A binder to the DUF4142 domain-containing protein from Gemmataceae faces a site of mixed chemistry. The end of a helix runs into a loop, placing nonpolar side chains beside backbone groups that need hydrogen-bond partners and lysines that carry positive charge. The problem is to cover the nonpolar surface without stranding the polar groups.

Target sequence: MFRTTKLFASVALIAIALGARADDKPAADQPFDDATFVKKAAIGGMYEVQVGKAVAPQAKNDDVKKFAEKMVKDHTTANEELKAAALSAGIPVPTKLDDKHQQKFESFKSYKGTNLDQDYVKDMVKDHEEDVALFTRASKEAKDAAIKNFATKTLPTLQKHLEMVKKLDK

Starting design, an 82-residue minibinder with two helices: MTPIEARKLPVGQETSPTLKTIGAAKAQLEELRAATGSGERREAIDKAIEILEAAGTLVAAEYEEFEEHMAELEREERRRRQ

Folding the sequences together gives this model.
């Protein structure tokens, strides 16, 4: 079993201090790579499942509740398909949310705002606009065939999700 | 820190020969499964596939743990420079 050890702090791979570099550019300006797609898609899909599970029992609007339930179902399926495609491609899949998505999930889980349904819907519009852009790019630019096929197969579902949630954003 | 360094992925091409080998083995078993009728042989193939999927998950977790370690070293370095 591997554990992080403090013994290498002084000798170890001193990480490069990353300031404001080319990596701060908008995603569209950066070269596509399969591993970055897998990371973003996995984190996004896990987030949508976790938030959907948290929001569905709290939602007051029945259509918002049904949408949250659909997010859990469809993204659970997509997450398993991503894992299979990533394994075929030799790309490790993250198992944890990043800090940004973890914070957003916690805010929905222990919701303290004034309109849960609207906040969830607005988040899901932005989230799925990002998904559609990411998967559109992967469907054209992914180098690994399994990754490209996964993106191509899943994109229509994400487009339907975006269409549905935009109708709720009124 | 040699064992952790051996699991470092190439910069910009985050693919693992270990994961790819596991994936290839799984693909071969899936072909065999498709040609196998129900019964003890099919069940044995299913268990082998489950083992390969678990192995893939364990390997991915080791890479994730390494990335978390590197991220912590980067945060420590930034704190020392500020």
């Amino acid at each position: 079993m591997f554990r992080t050890t403090k013994l290498f702090a002084s000798v170890a791979l001193i990480a490069i201090a990353l300031g404001a570099r080319a990596d701060d550019k908008p995603a569209a300006d950066q070269p596509f790579d399969d591993a970055t797609f897998v990371k973003k898609a996995a984190i996004g899909g896990m987030y949508e499942v976790q938030v959907g599970k948290a929001v569905a029992p709290q939602a007051k609007n029945d259509d918002v509740k049904k949408f949250a339930e659909k997010m859990v179902k469809d993204h659970t399926t997509a997450n398993e398909e991503l894992k299979a495609a990533a394994l075929s491609a030799g790309i490790p899949v993250p198992t944890k949310l990043d800090d940004k998505h973890q914070q957003k999930f916690e805010s929905f889980k222990s919701y303290k705002g004034t309109n849960l349904d609207q906040d969830y819907v607005k988040d899901m519009v932005k989230d799925h606009e990002e998904d559609v852009a990411l998967f559109t790019r992967a469907s054209k630019e992914a180098k690994d065939a399994a990754i490209k096929n996964f993106a191509t197969k899943t994109l229509p579902t994400l487009q339907k999700h975006l269409e549905m949630v935009k109708k709720l954003d009124k | 820190m040699t064992p952790i360094e051996a699991r470092k992925l190439p910069v910009g091409q985050e693919t693992s020969p270990t994961l790819k080998t596991i994936g290839a083995a799984k693909a071969q078993l899936e072909e065999l499964r498709a040609a196998t009728g129900s019964g003890e042989r099919r069940e044995a193939i299913d268990k082998a596939i489950e083992i390969l999927e678990a192995a893939g998950t364990l390997v991915a977790a080791e890479y994730e743990e390494f990335e978390e370690h590197m991220a912590e070293l980067e945060r420590e370095e930034r704190r020392r420079r500020q």

Every structure and binding outcome here comes from computation, and none from experiment. Each trial makes replacements in the reference, the best design so far, and is compared with it. Replacements always refer to binder residues.

In the starting model, the binder's first helix sets L19 against target G90, I91 and P92, and I22 against target L87, while S16 shares a backbone hydrogen bond with target G90. The second helix meets target P92 through A60 and Y63, and continues along the loop through E64 and E68.

Trial 1 combines E64R, F66V and E68S. Binder E64 lies along target P94, T95 and K96, hydrogen bonding to the T95 side chain and the backbone of T95 and K96. Binder E68 forms a salt bridge with that lysine, and F66 has no stable contact. The variant ranks far worse and cannot be placed reliably on the target. Losing both carboxylates while adding a positive charge near the lysine is a likely cause, although the replacements are not separated.

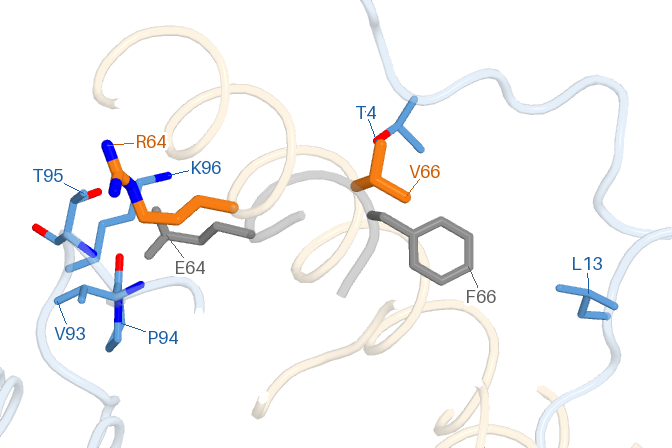
E64R and F66V near target T95 and K96, with old side chains in gray, new ones in orange and target residues in blue. Here and below, any dashes link polar atoms that lie close in one sampled model; the text follows the consensus of the predictions, so the two can differ.

Trial 2 applies L19F to the leucine resting on target G90, I91 and P92. The replacement is predicted to be very harmful, and no dependable binding geometry emerges. Phenylalanine is also nonpolar, so its broad, rigid ring probably has the wrong shape for this turn.

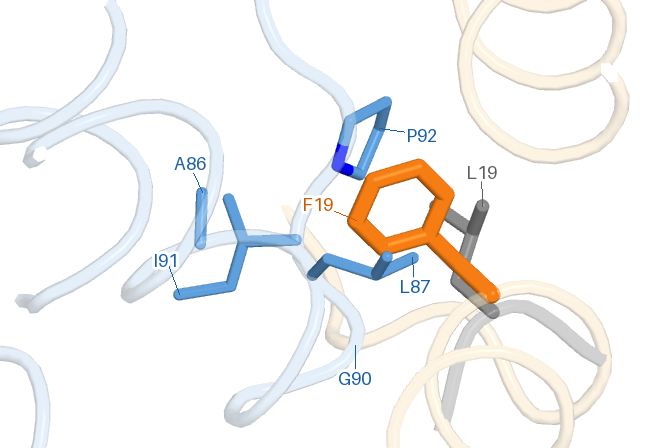
L19F beside target L87, G90, I91 and P92.

Trial 3 introduces L19I, Y63H and E76D. Binder L19 and Y63 both touch target P92, whereas E76 has no regular partner. The result is a poorer predicted binder whose position is uncertain. Isoleucine branches closer to the backbone than leucine, and histidine is smaller and more polar than tyrosine, so either could loosen the fit around the proline.

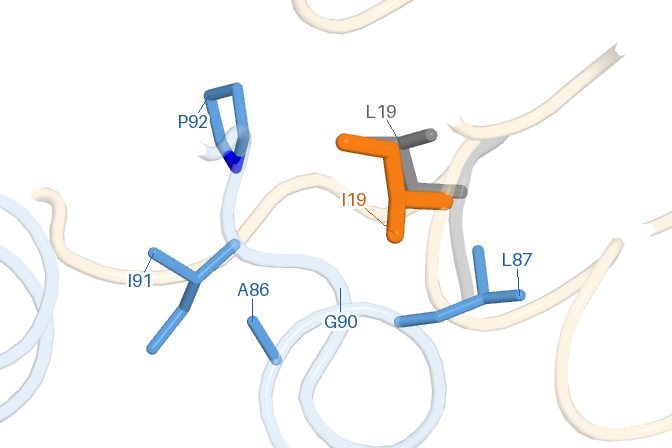
L19I beside target G90, I91 and P92.

Trial 4 tests L19M alone, at the same contact with target G90 through P92. It ranks worse, and the model does not settle on a complex. Since even a flexible side chain of similar size falls short, the site appears to favor the particular shape of leucine.

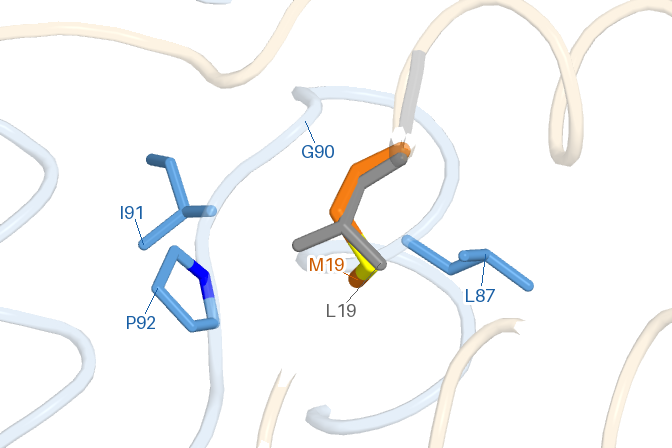
L19M with target L87, G90, I91 and P92.

Trial 5 pairs K20L with K26E on the first helix. Binder K20 grazes target L87 through G90, and K26 only brushes target A84 and L87. Together the replacements are predicted to be very harmful, leaving no trustworthy arrangement to inspect. Such light contacts do not explain the loss, though the change in charge may matter.

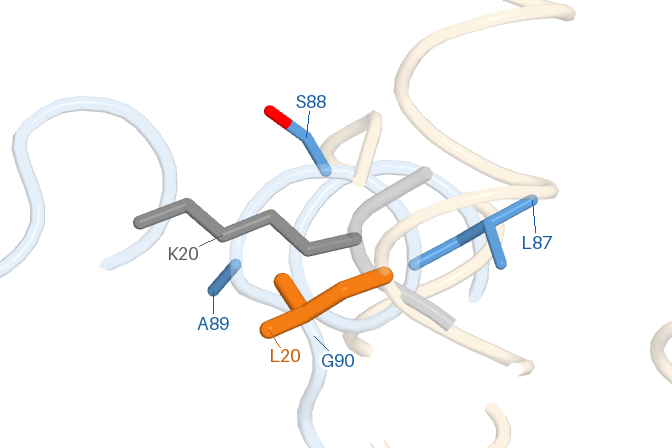
K20L near target L87, S88, A89 and G90.

Trial 6 makes G56W and R81F on the second helix. Binder G56 lies just within reach of target L87, and R81 has no lasting contact. This variant is a far poorer predicted binder, with no reliable placement. Tryptophan may obstruct a close approach that glycine permits, but R81F could also contribute.

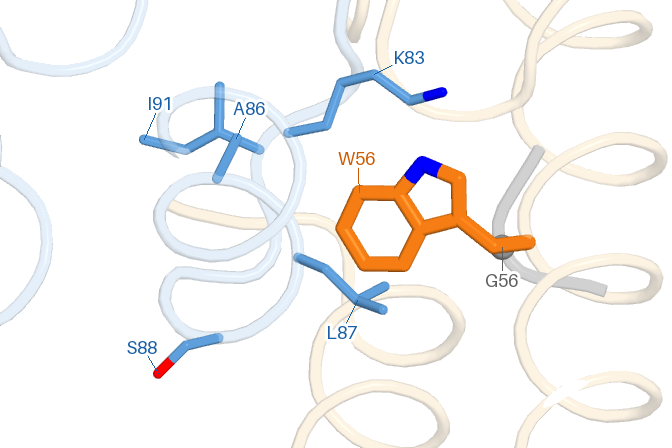
G56W near target K83, L87 and I91.

Trial 7 brings together E65I, E68Y and L73I. Binder E68 pairs with target K96, while E65 and L73 make marginal contact with target F2 and A12, respectively. The design ranks worse, and its contacts cannot be assigned with confidence. As in trial 1, removing negative charge near target K96 is a plausible but unisolated cause.

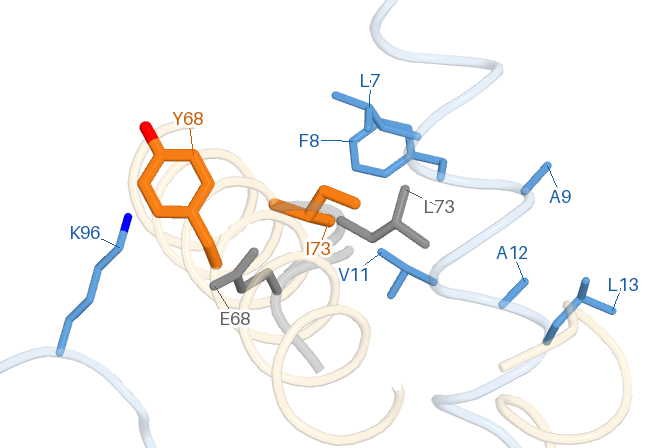
L73I and E68Y with target F8, A12, L13 and K96.

Trial 8 changes one residue, K20M, where the lysine skims target L87 through G90. It ranks far worse and yields no convincing complex. Methionine keeps a long side chain but lacks the charged tip. Both nonpolar replacements at this position accompany large losses, suggesting a role for the charge, perhaps in complementing the partially negative end of the target helix.

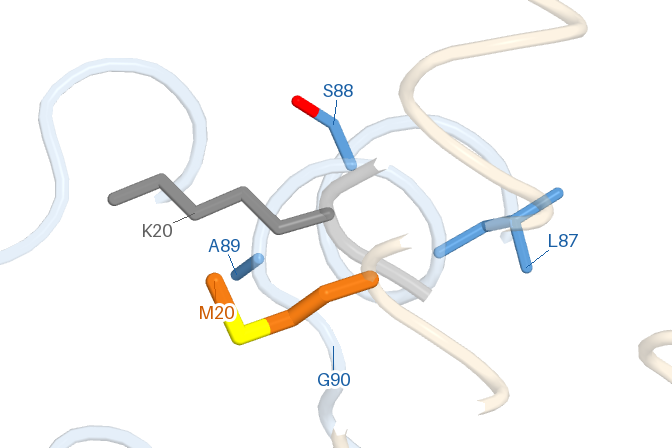
K20M beside target L87, S88, A89 and G90.

Trial 9 makes A60F, where the alanine methyl group touches target P92. The replacement is predicted to be helpful, and the variant becomes the reference. The binder shifts, and F60 reaches target K83 and V93 as well as P92. The ring probably fills space between the target's helix and loop, where proline, valine and the hydrocarbon stem of lysine all offer nonpolar surface.

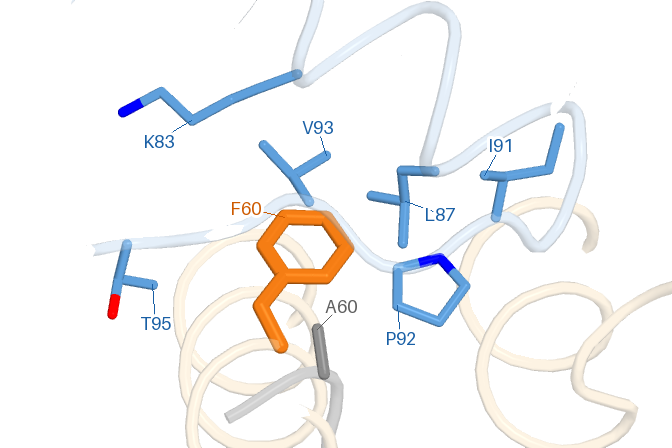
A60F among target K83, P92 and V93.

Trial 10 adds G12A in the first helix and T36S in the connecting loop, where neither original residue contacts the target consistently. The variant ranks far better, and both replacements are carried forward. Neither new residue gains a stable contact, but the binder repositions. Its T15 moves from target G90 to P92, and S16 now bonds to the G90 backbone through its side chain instead of its own backbone. Alanine may steady the helix relative to glycine, although direct contacts do not explain the gain and neither replacement can take sole credit.

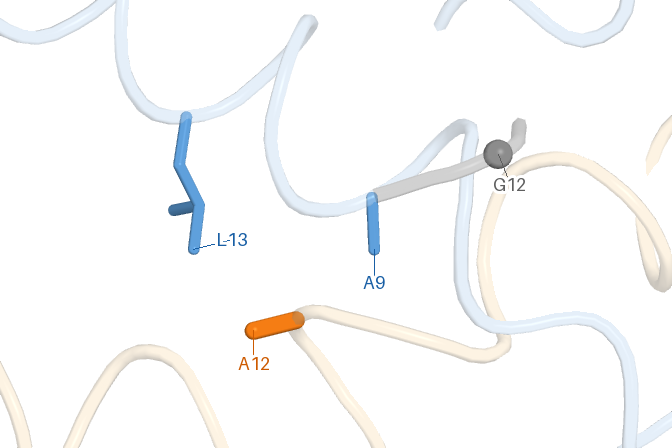
G12A with target A9 and L13.

Trial 11 couples L19E with F66Y. Binder L19 now touches target L87 as well as G90, I91 and P92, while F66 still lacks a steady partner. The pair is predicted to be very harmful, and the binding geometry is unresolved. Burying a carboxylate against this nonpolar patch is the likely cost, consistent with the preference for leucine.

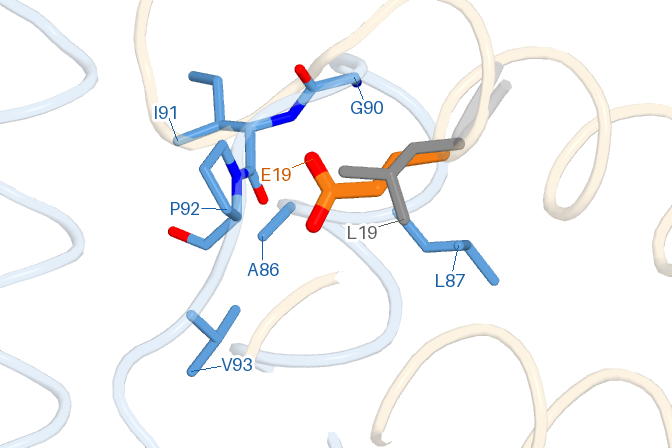
L19E beside target L87, G90, I91 and P92.

Trial 12 introduces P10V, P17A and E65D, at positions with no persistent contact in the reference. The design is a better predicted binder and becomes the reference with all three. In a shifted complex, binder A17 rests against target F8 and D65 forms a salt bridge with target K96, while binder T15 leaves target P92. Removing prolines may regularize the first helix, and the shorter acid may present its charge more suitably, but their shares are unknown.

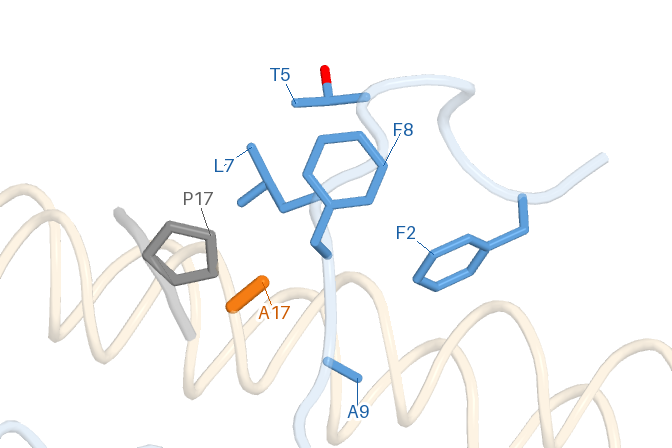
P17A near target L7, F8 and A9.

Trial 13 tests L9E and E50R. Binder L9 lies against target L18, and E50 has no stable contact. The variant ranks about the same, so the reference stays. The binder moves, and neither new residue engages the target steadily, suggesting that the leucine contact is dispensable.

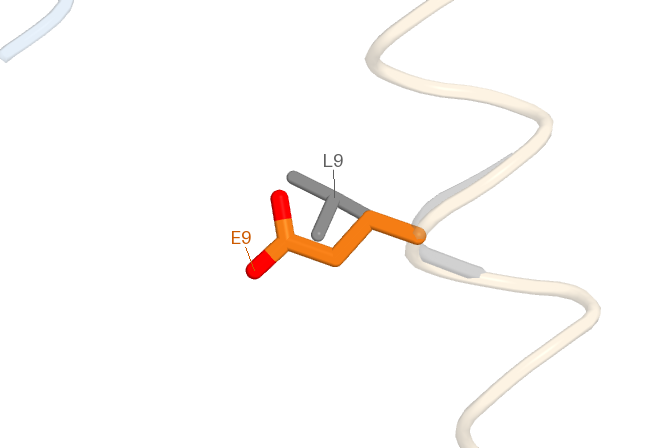
L9E, with no target residue close enough to be drawn.

Trial 14 makes L58S at a second-helix position without a regular target partner. The replacement is predicted to be harmless but brings no gain and is not kept. Although the binder shifts, serine also stays out of steady contact, which probably accounts for the tolerance.

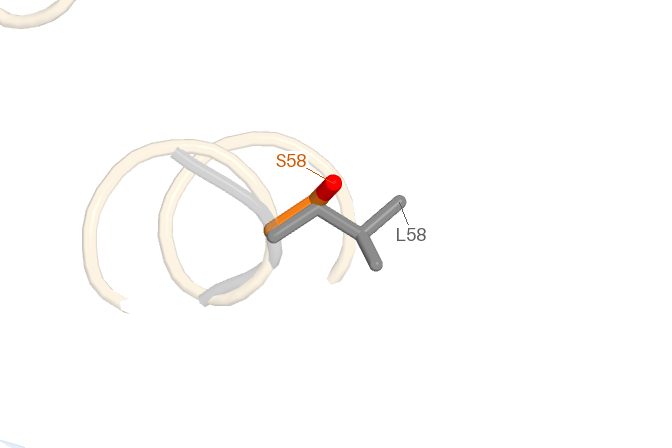
L58S, with no target residue near enough to appear.

Trial 15 combines G23I, Y63M and F66V. Binder G23 lightly touches target L87, Y63 rests on target P92, and F66 has no lasting contact. A far poorer predicted binder results, with no dependable placement. Isoleucine may crowd the target helix, or methionine may cover the proline less well than an aromatic ring; the trial cannot separate the three changes.

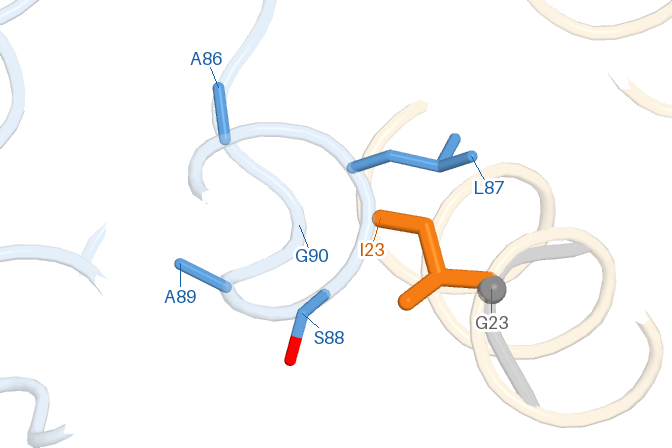
G23I near target A86, L87 and S88.

Trial 16 pairs L9E with A44P, altering the leucine that meets target L18 and a second-helix alanine with no stable contact. The ranking is essentially unchanged, and neither replacement is retained. The complex shifts, with neither new residue in steady contact. Binder L9 again appears to contribute little, and any distortion from proline seems to spare the interface.

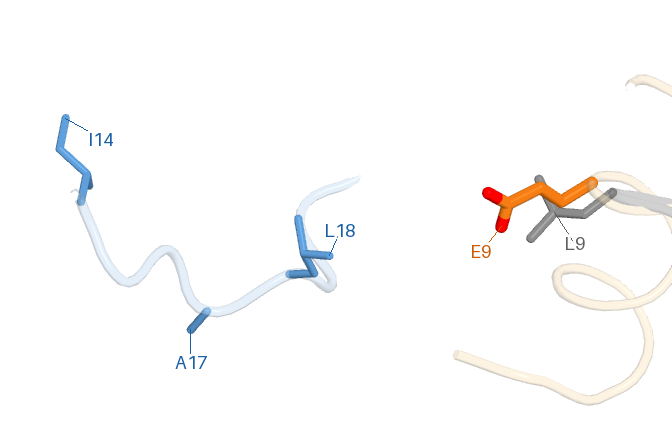
L9E with target I14, A17 and L18.

Trial 17 makes E14D and F60I. Binder E14 touches target K6, and F60 spans target K83, P92 and V93. The variant ranks far worse. In the shifted complex, D14 has no steady contact and I60 reaches only target P92. Binder E64 also loses its packing against target P94 and K96 and its hydrogen bond to the K96 backbone. The reduced reach at position 60 fits the benefit of the ring in trial 9, although the shorter acid at position 14 may share responsibility.

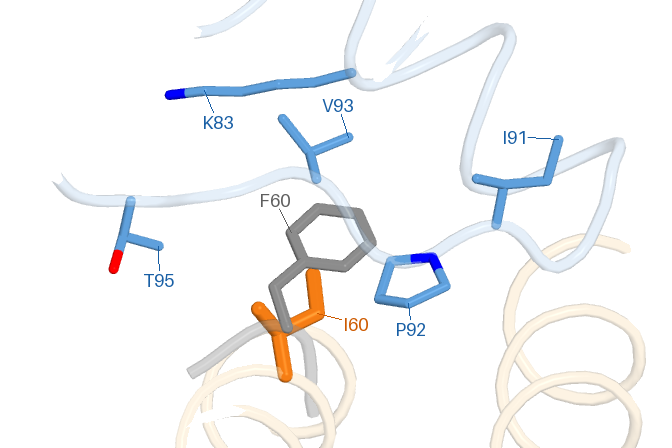
F60I among target K83, P92 and V93.

The best design overall is the one from trial 12, carrying P10V, G12A, P17A, T36S, A60F and E65D. It is a far better predicted binder than the starting design, and its interface is modelled with confidence.

Final sequence: MTPIEARKLVVAQETSATLKTIGAAKAQLEELRAASGSGERREAIDKAIEILEAAGTLVFAEYEDFEEHMAELEREERRRRQ

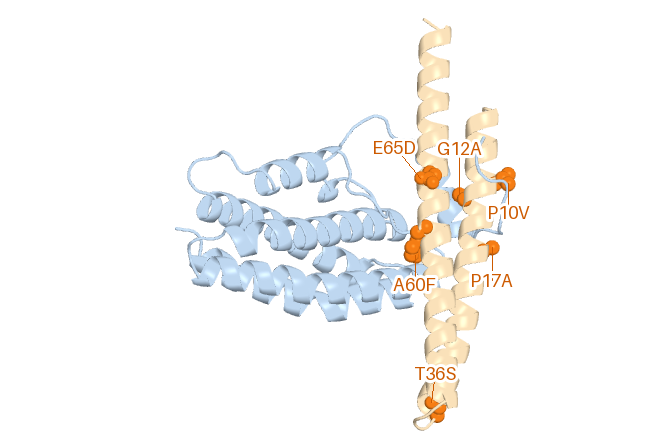
The whole final complex, with the target in pale blue, the binder in pale orange and side chains that differ from the start as orange spheres.

The predictions favor a binder that fits closely around the target's helix end and loop, from K83 to K96. The nonpolar center is carried by leucine at binder position 19, on target L87 and G90 through P92, and by phenylalanine at 60, bridging target K83, P92 and V93. Binder I22 and Y63 complete this cover. At one edge, the favored design has a serine at 16 to hydrogen bond with the target backbone and a lysine at 20 beside the helix end. At the other it has acids, with E64 bonding to the target loop and D65 and E68 pairing with target K96. Replacing glycine and prolines early in the first helix also accompanies better rankings, though only in combined changes.

The predictions disfavor changing the shape or polarity of binder L19 and making K20 nonpolar. With less certainty, because the replacements come in groups, they also disfavor removing the acids near target K96, giving up phenylalanine at binder position 60 or tyrosine at 63, and adding bulk at binder G23 or G56, which lie close to target L87.